The target was FhuF, a siderophore-iron reductase from Pseudomonadales. Its binding site combined a helical surface rich in aromatic side chains with loops carrying several glutamates.

Target sequence, possibly a single domain of the protein: MLSRVYTGPLEGIAPVRVPVPTDCETLCASDLLDPQTLTSLLNRFGGSYPGGDRRAVASLWSKWHLSNVLAHGLAANLLLERELPLALEETRIELSPEGYTVGLCLQNEGILLTSGNAQQRFERIIDRHLEPLIRALSDWSGAAPRVFWSNAGNYFEYFAQALQTHPLALAHTNAPALEILETRVLANGKRNPLYKPVRYQPMANGAQRVRQLCCLRYLLPTVQYCENCPLTCLKSNKKPASH

Starting binder, a nanobody of 126 residues: QVQLVESGGGLVQAGGSLRLSCAASGRTSGIYPSGWFRQAQGKEREFVATIDKLLETSYYTNSVKGRFTISRDDATNTVYLQMNSLKPEDTAIYYCAATTKIYLKPALGPEEYAYWGQGTQVTVSS

The two are predicted to dock like this:
């Protein structure tokens, strides 16, 4: 039962809804691959940021969506050894009135993972949800796919670390996720787009977690740099720079 | 014992600016100052702005969009509200609020916040 994961570090997170509800606006995630549907949704979301750069609108939208997918997907995968039905065609998203993702709606609670290496363990999330969606977002916005992969990596790493403190976690529960983040080249010979998405910079009272690549949100008219932004444009505490 | 301490309120002319700040004191582990609410005389407390720790996204009530900016300094665990182009209708007691949970949606309701400051008065005169 998936309900067991929504404790400890995930206590504030609304569980995935199973079966798909009829009391809220939902959208099949694979419909986001249709350019007309994606344009309608991202224009709706961008309405909150008049005059905003399309690259930044898409990047910010993806932070909502990717954090949802990865929070639920990694929790089930790492804590319960369950593969959620998270391919785009298997996933419905619950939308806010402004058009950002506020929850996931799934047809079932997934299946137990079989034996496999770390890359196979996350294949459904990475290859069948993240990759095709990121390609669509990149095409729509003109932002490089790397921007969206950096957003995904930020949340992948965050939840991999957070889940190790979960009451259900065992000594090496997050090890498969950490292995992905430390793998530079995938089994197919291609560069891993999730490789080392963050670094930990030493501080007097511990370490500061810093992203490797900026999420571009500072290009929106009323939005400042993110808290763990790699750009040092905030040295003088001045307004965000235009790029 | 956690206390949230607001500062920066006061009296200002219409069109002016103020910057509110709020920091947690005491044992602050797991306490994330992240929201601003306000209460005008005779009205209920209303949401003004929030910034999410995980998503690093900010949200504003419609009447302040474009004029107010929420921000944080993680090193000092301090949340700020920069209020520009102030109007008489912005007159209220402004409350800092802190979360202790990770959310995947904006924390727009007061029930999402575990700790509250005493409030700081902002008065905008015409």
């Amino acid at each position: 039962m998936l309900s067991r994961v929504y404790t400890g570090p995930l206590e504030g997170i609304a569980p995935v809804r199973v079966p798909v509800p009829t009391d809220c606006e939902t959208l099949c995630a694979s419909d986001l691959l249709d350019p007309q549907t994606l344009t309608s949704l991202l224009n709706r979301f961008g309405g909150s940021y008049p005059g905003g750069d399309r690259r930044a609108v898409a990047s910010l939208w993806s932070k909502w969506h990717l954090s949802n997918v990865l929070a639920h997907g990694l929790a089930a995968n790492l804590l319960l050894e369950r593969e959620l039905p998270l391919a785009l065609e298997e996933t419905r998203i619950e939308l806010s009135p402004e058009g950002y993702t506020v929850g996931l709606c799934l047809q079932n609670e997934g299946i137990l993972l079989t034996s496999g290496n770390a890359q196979q363990r996350f294949e459904r999330i990475i290859d069948r949800h993240l990759e095709p969606l990121i390609r669509a977002l990149s095409d729509w916005s003109g932002a490089a796919p790397r921007v969206f992969w950096s957003n995904a990596g930020n949340y992948f790493e965050y939840f991999a670390q957070a889940l190790q403190t979960h009451p259900l976690a065992l000594a090496h529960t997050n090890a498969p996720a950490l292995e992905i983040l430390e793998t530079r080249v995938l089994a197919n010979g291609k560069r891993n787009p999730l490789y080392k998405p963050v670094r930990y910079q030493p501080m007097a009272n511990g370490a500061q977690r810093v992203r490797q690549l900026c999420c571009l949100r500072y290009l929106l008219p009323t939005v400042q740099y993110c808290e763990n932004c790699p750009l040092t444009c905030l040295k003088s505490n001045k307004k965000p720079a235009s790029h | 014992q956690v206390q949230l301490v607001e500062s920066g309120g006061g009296l200002v002319q219409a069109g002016g600016s103020l910057r509110l700040s709020c920091a947690a004191s005491g044992r602050t582990s797991g306490i994330y100052p992240s929201g601003w609410f306000r209460q005008a005389q005779g009205k209920e407390r209303e949401f003004v702005a929030t910034i999410d720790k995980l998503l690093e996204t900010s949200y504003y009530t419609n009447s302040v969009k474009g004029r107010f900016t929420i921000s944080r300094d993680d090193a000092t665990n301090t949340v700020y509200l920069q209020m520009n182009s102030l109007k008489p209708e912005d007159t209220a007691i402004y409350y800092c609020a802190a979360t202790t949970k990770i959310y995947l949606k904006p924390a727009l309701g007061p029930e999402e916040y575990a700790y509250w400051g005493q409030g700081t008065q902002v008065t905008v005169s015409s």

All structures and outcomes described here were computed, and none was measured experimentally. Residues are numbered sequentially along each chain, without an antibody numbering scheme.

In the starting model, the nanobody relied mainly on two of its binding loops, CDR2 and CDR3. In CDR2, Leu54 and Leu55 lay against the target's aromatic residues Trp64, Tyr155, Tyr158 and Phe159, while the backbone of Glu56 formed a hydrogen bond with target Arg217. CDR3, from Lys101 to Pro106, covered a surface that ran from target Glu11 and Gly12 across the helices to Tyr100 and Val102. Each design below made one replacement in the parent sequence, meaning the best sequence found up to that point.

Engineered into the starting nanobody, the G109K replacement was predicted to tighten binding to FhuF. Position 109 lies in CDR3, and neither the glycine nor the lysine kept a consistent contact with the target, so the contacts did not explain the gain. Replacing glycine can restrict a loop's flexibility, and lysine adds a positive charge, but a role for either effect remained conjecture. Lys109 was carried forward in the parent sequence.

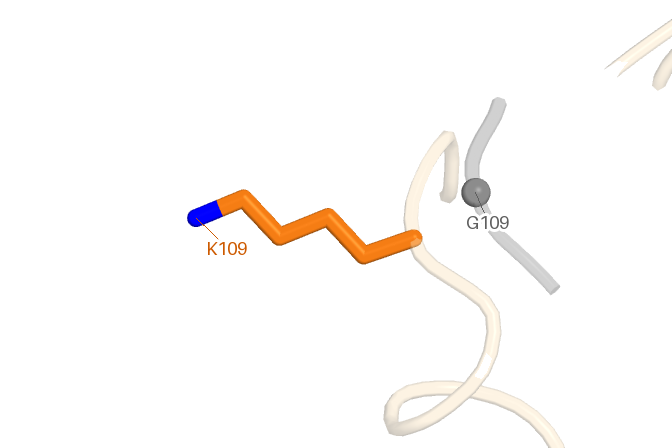
Close-up of G109K, with the old side chain in gray and the new one in orange; target residues, blue in the close-ups, are here too distant to be drawn. Dashes in these pictures mark polar contacts in a single prediction; the description keeps to bonds found in a majority of the models.

Variant Y59R was classed as lowering the predicted affinity. Tyr59 in CDR2 had rested against target Glu98 and formed a hydrogen bond with it. Arginine might seem a natural partner for that glutamate, yet it formed no salt bridge in the model and only grazed target Tyr100. The likely lesson was that a complementary charge helps little unless the side chain settles where it can pair. Tyr59 was kept.

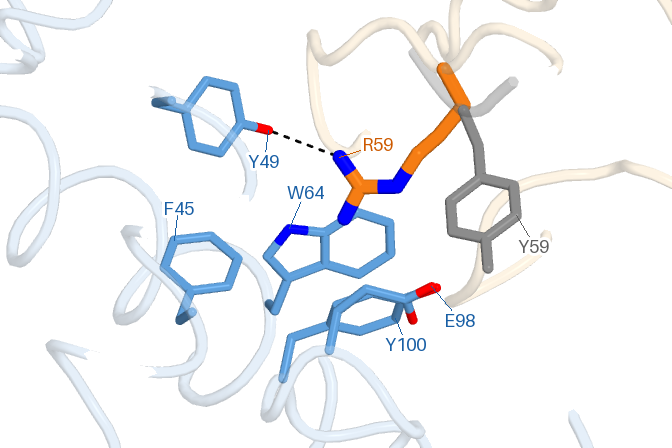
Y59R shown with target residues Phe45, Tyr49, Trp64, Glu98 and Tyr100.

If tested, L55Y was expected to come out behind the parent sequence. Leu55 in CDR2 had fitted against target Lys63, Trp64 and Tyr155. Tyrosine retained the two aromatic neighbors and added a hydrogen bond to target Ser67, but it lost Lys63, and the nanobody shifted on the target. Binder Glu56 and Ile102 picked up new contacts, while binder Pro106 parted from target Tyr100. The larger ring probably could not be accommodated without disturbing the overall fit, and the replacement was dropped.

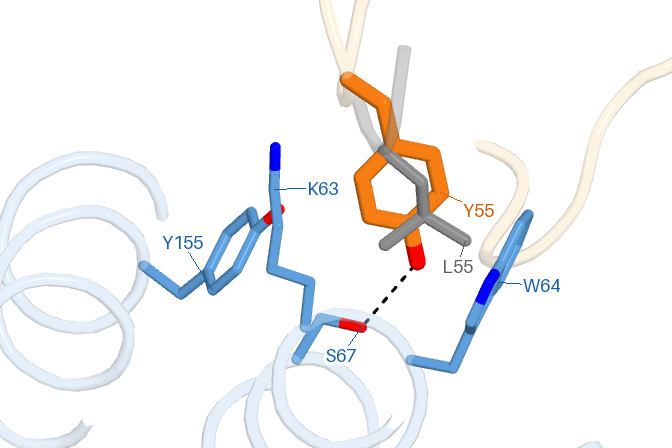
L55Y shown with target residues Lys63, Trp64, Ser67 and Tyr155.

As a result of P106N, a great deal of predicted affinity was lost. Pro106 in CDR3 had sat against the rings of target Trp64 and Tyr100, whereas the asparagine variant could not be placed reliably on the target. Proline offers a nonpolar ring that pairs well with aromatic faces, and it also constrains the backbone. The polar, more flexible asparagine plausibly gave up both advantages. The parent sequence retained its proline.

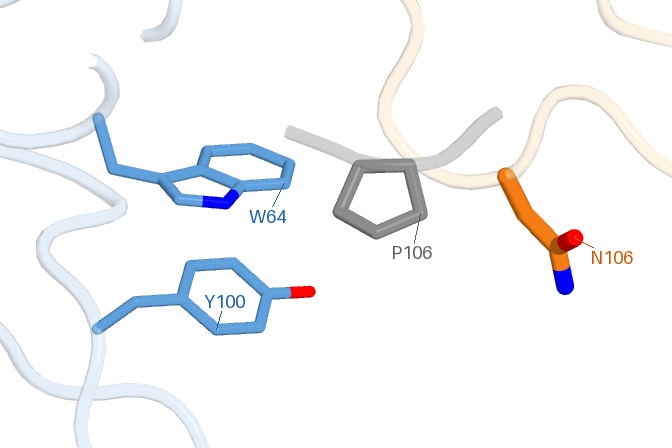
P106N beside target residues Trp64 and Tyr100.

In the Y103G variant, the binder's modelled hold on the target was far weaker. Tyr103 in CDR3 had lain against target Gly12, where the absence of a side chain lets a ring approach the backbone closely. With glycine at binder position 103, no dependable bound arrangement emerged. Such a modest contact hardly accounted for so large a loss, which suggested that the tyrosine also supported the shape of CDR3, or that glycine made the loop too mobile. Tyr103 stayed.

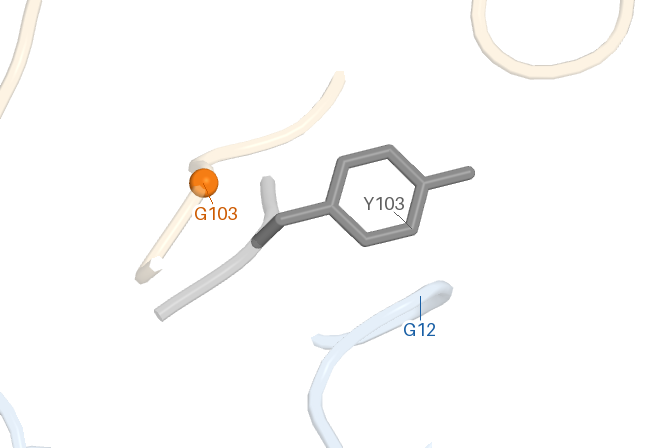
Y103G beside target residue Gly12.

Introduced into the parent sequence, L54P was predicted to loosen binding. Leu54 in CDR2 had reached into the aromatic cluster of target Tyr155, Tyr158 and Phe159, of which the shorter proline touched only Tyr158. New contacts appeared between binder Thr69 and target Gln224 and between binder Ile102 and target Ile13, but they did not make up the difference. The cluster seemed to need the reach of leucine, and proline may also have strained the loop. The design was set aside.

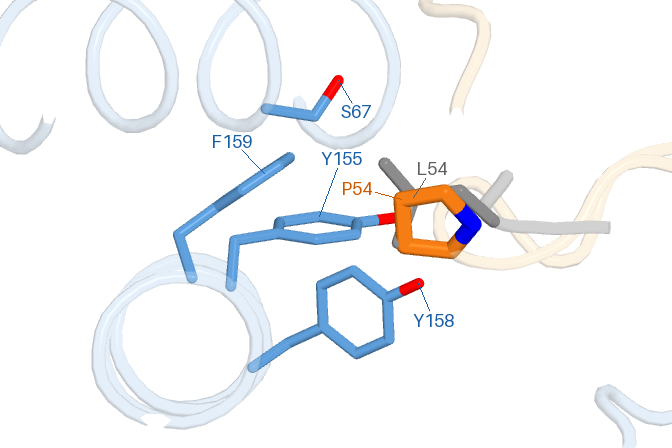
L54P shown with target residues Ser67, Tyr155, Tyr158 and Phe159.

Variant T57R was computed to be affinity-lowering. Thr57 in CDR2 had contacted target Leu60, and arginine lay against target Trp64 instead. Elsewhere, binder Glu56 gained a salt bridge to target Lys63, and binder Ile102 met target Phe159. These apparently favorable additions left the result without a clear explanation, although a compact side chain may simply have suited the space beside Leu60 better than a long, charged one. Thr57 was retained.

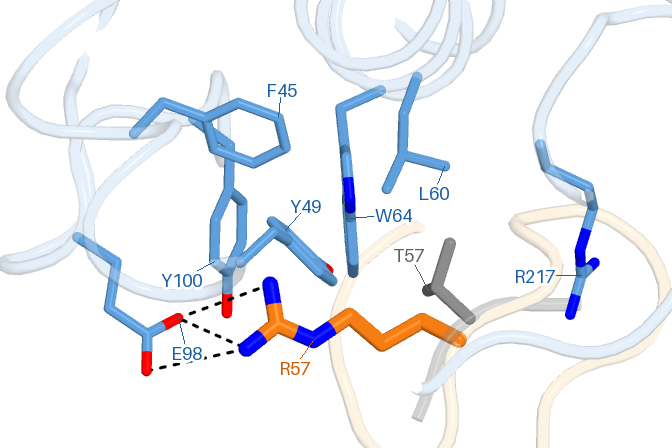
T57R among target residues including Leu60, Trp64, Glu98, Tyr100 and Arg217.

Put to the test, K101L was expected to fall far behind the parent sequence. Lys101 in CDR3 had run alongside target Glu11 and Gly12 and formed a salt bridge with Glu11. Leucine can imitate the nonpolar part of a lysine but cannot pair with a carboxylate, and the modelling found no trustworthy binding mode for this variant. The charge pair therefore probably helped to anchor this end of CDR3, and Lys101 was kept.

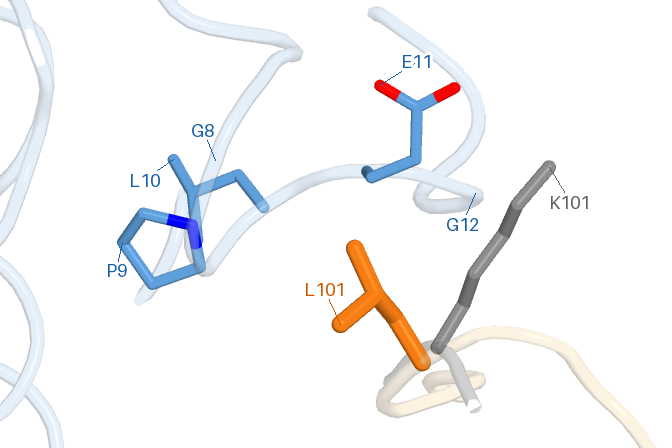
K101L beside target residues Gly8, Pro9, Leu10, Glu11 and Gly12.

With L55I, predicted affinity toward the target was gained. Isoleucine at this CDR2 position met the same target residues as leucine had, namely Lys63, Trp64 and Tyr155, and the backbone of neighboring binder Leu54 acquired a hydrogen bond to Tyr155. The two side chains are equal in size, but isoleucine branches closer to the backbone. It may thus have steadied the loop or refined the fit without the bulk that tyrosine had brought. Ile55 joined Lys109 in the parent sequence.

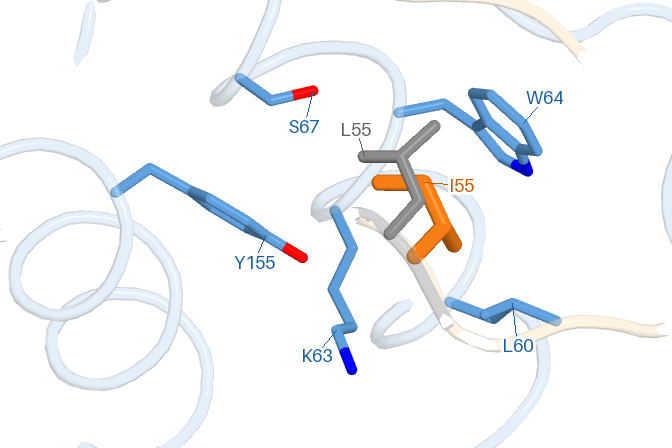
L55I shown with target residues Leu60, Lys63, Trp64, Ser67 and Tyr155.

In the P106R variant, the nanobody's computed grip on FhuF was much weaker. The proline's contacts with target Trp64 and Tyr100 disappeared, and arginine found no lasting partner. Binder Tyr103 made new contacts with target Trp64, Ser67 and Asn68, while binder Ile55, Asp74 and Lys101 lost their packing against target Tyr155, Glu227 and Glu11, respectively. Together with P106N, this widespread rearrangement suggested that the proline helped to organize the interface beyond its own neighbors. The replacement was discarded.

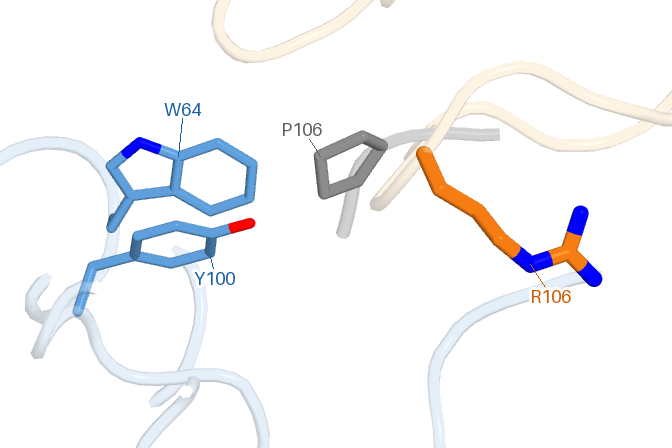
P106R beside target residues Trp64 and Tyr100.

Built into the parent sequence, I55E was predicted to loosen binding greatly. Glutamate still lay against target Lys63, Trp64 and Tyr155, and it formed hydrogen bonds to target Ser67 and Tyr155, along with backbone hydrogen bonds to Lys63 and Arg217. However, binder Leu54 lost its hydrogen bond to Tyr155, and binder Glu56 lost its salt bridge to Arg217. Stripping water from a carboxylate to place it among aromatic rings is costly, and the new bonds probably could not repay that cost. Ile55 remained.

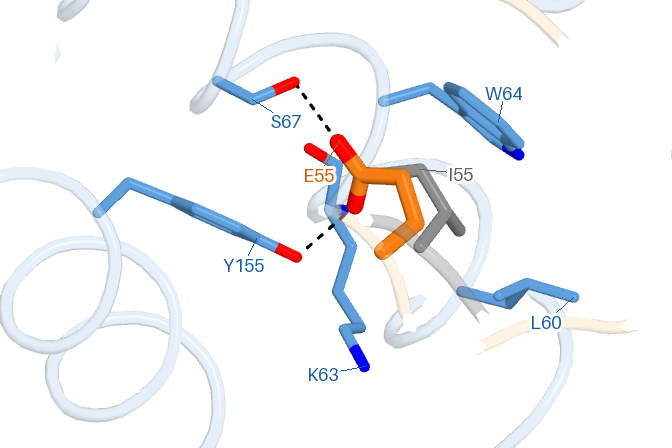
I55E shown with target residues Leu60, Lys63, Trp64, Ser67 and Tyr155.

Variant L104V was rated as strongly affinity-lowering in the predictions. Leu104 in CDR3 had nestled against target Ile13, Ser67 and Asn68. Valine kept Ile13 and touched target Trp64, but no longer reached the serine or the asparagine. Both side chains are hydrophobic, so the loss likely reflected length and shape, showing how a seemingly conservative replacement can matter in a close fit. Leu104 was kept.

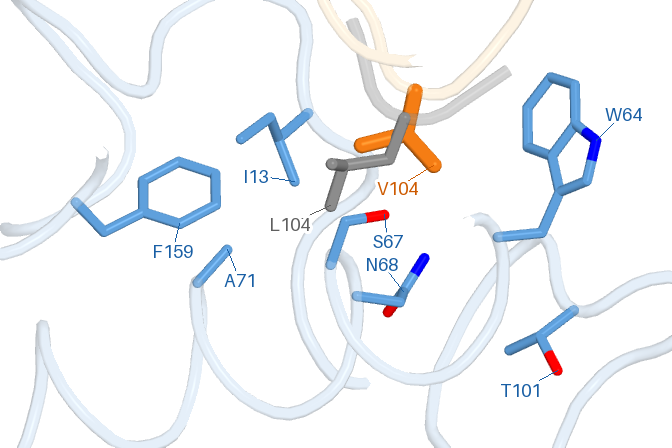
L104V among target residues including Ile13, Trp64, Ser67 and Asn68.

If tested, Y59W was expected to come out about level with the parent sequence. In the model of that parent, Tyr59 leaned on target Trp64 and lacked its earlier hydrogen bond to Glu98. Tryptophan spread across target Trp64, Glu98 and Tyr100, but the broader contact brought no clear advantage. Set beside Y59R, this implied that the position tolerated another aromatic ring better than a flexible, charged chain. The tyrosine stayed.

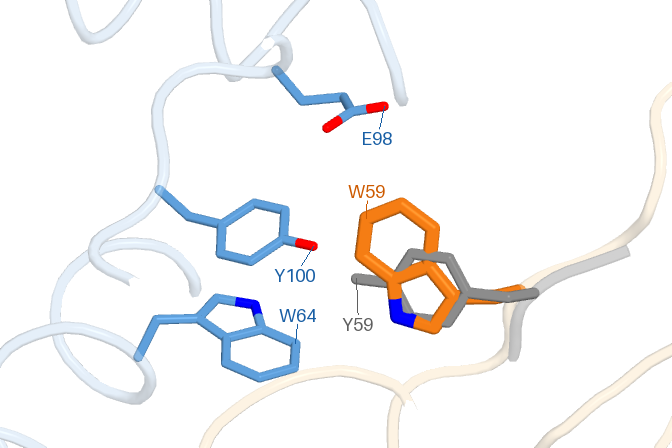
Y59W shown with target residues Trp64, Glu98 and Tyr100.

As a result of K105R, the nanobody gained predicted affinity. Lys105 in CDR3 had only brushed target Trp64 in the parent model, whereas arginine settled against target Val102, a contact that lysine had made in the starting model. Binder Thr57 also reached Trp64, and binder Tyr59 recovered its packing and hydrogen bond with target Glu98, although the hydrogen bond from binder Leu54 to target Tyr155 was lost. Arginine preserves the positive charge while offering a broader, flatter end, which may have seated both loops more favorably. Arg105 was carried forward.

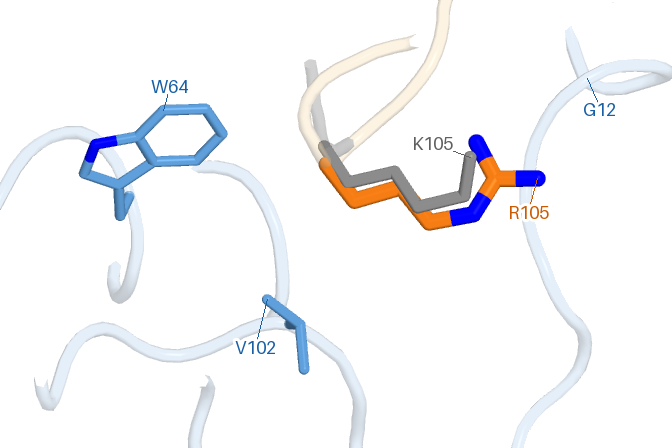
K105R shown with target residues Gly12, Trp64 and Val102.

The best design overall combined G109K, L55I and K105R. It was predicted to bind far better than the starting nanobody, and its interface was modelled with confidence.

Final sequence: QVQLVESGGGLVQAGGSLRLSCAASGRTSGIYPSGWFRQAQGKEREFVATIDKLIETSYYTNSVKGRFTISRDDATNTVYLQMNSLKPEDTAIYYCAATTKIYLRPALKPEEYAYWGQGTQVTVSS

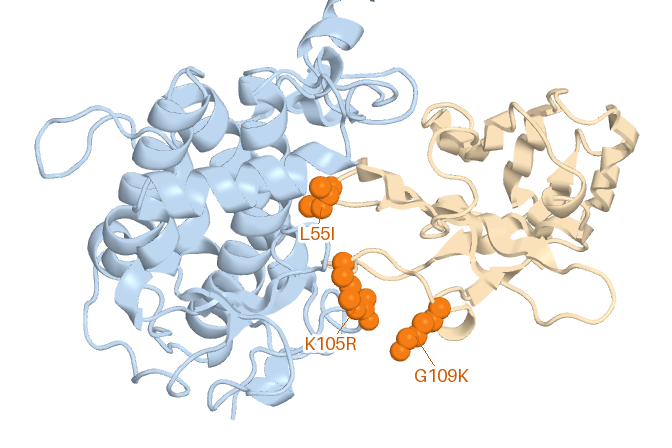
The whole final complex, with the target in pale blue, the binder in pale orange and the side chains that differ from the start as orange spheres.

Taken together, the predictions favored a binder that met the aromatic surface of FhuF with closely fitted nonpolar side chains. In CDR2, this meant leucine at position 54 against target Tyr155, Tyr158 and Phe159, and isoleucine at 55 against target Lys63, Trp64 and Tyr155. A compact threonine was preferred to arginine at 57, and either tyrosine or tryptophan served at 59. Binder Glu56 paired with target Arg217, and framework residues touched target Gln224 and Glu227, although these binder positions were never varied.

In CDR3, the predictions favored a positive charge at 101 for target Glu11, tyrosine at 103 over target Gly12, the full length of leucine at 104, arginine at 105 beside target Val102, and proline at 106 against target Trp64 and Tyr100. Lysine was preferred to glycine at 109 despite having no steady partner. The predictions weighed most heavily against removing the charge at 101, shrinking 103 or 104, exchanging Pro106 for a polar or charged residue, and placing an acid at 55. They also disfavored proline at 54, a bulky ring at 55, and arginine at 57 or 59.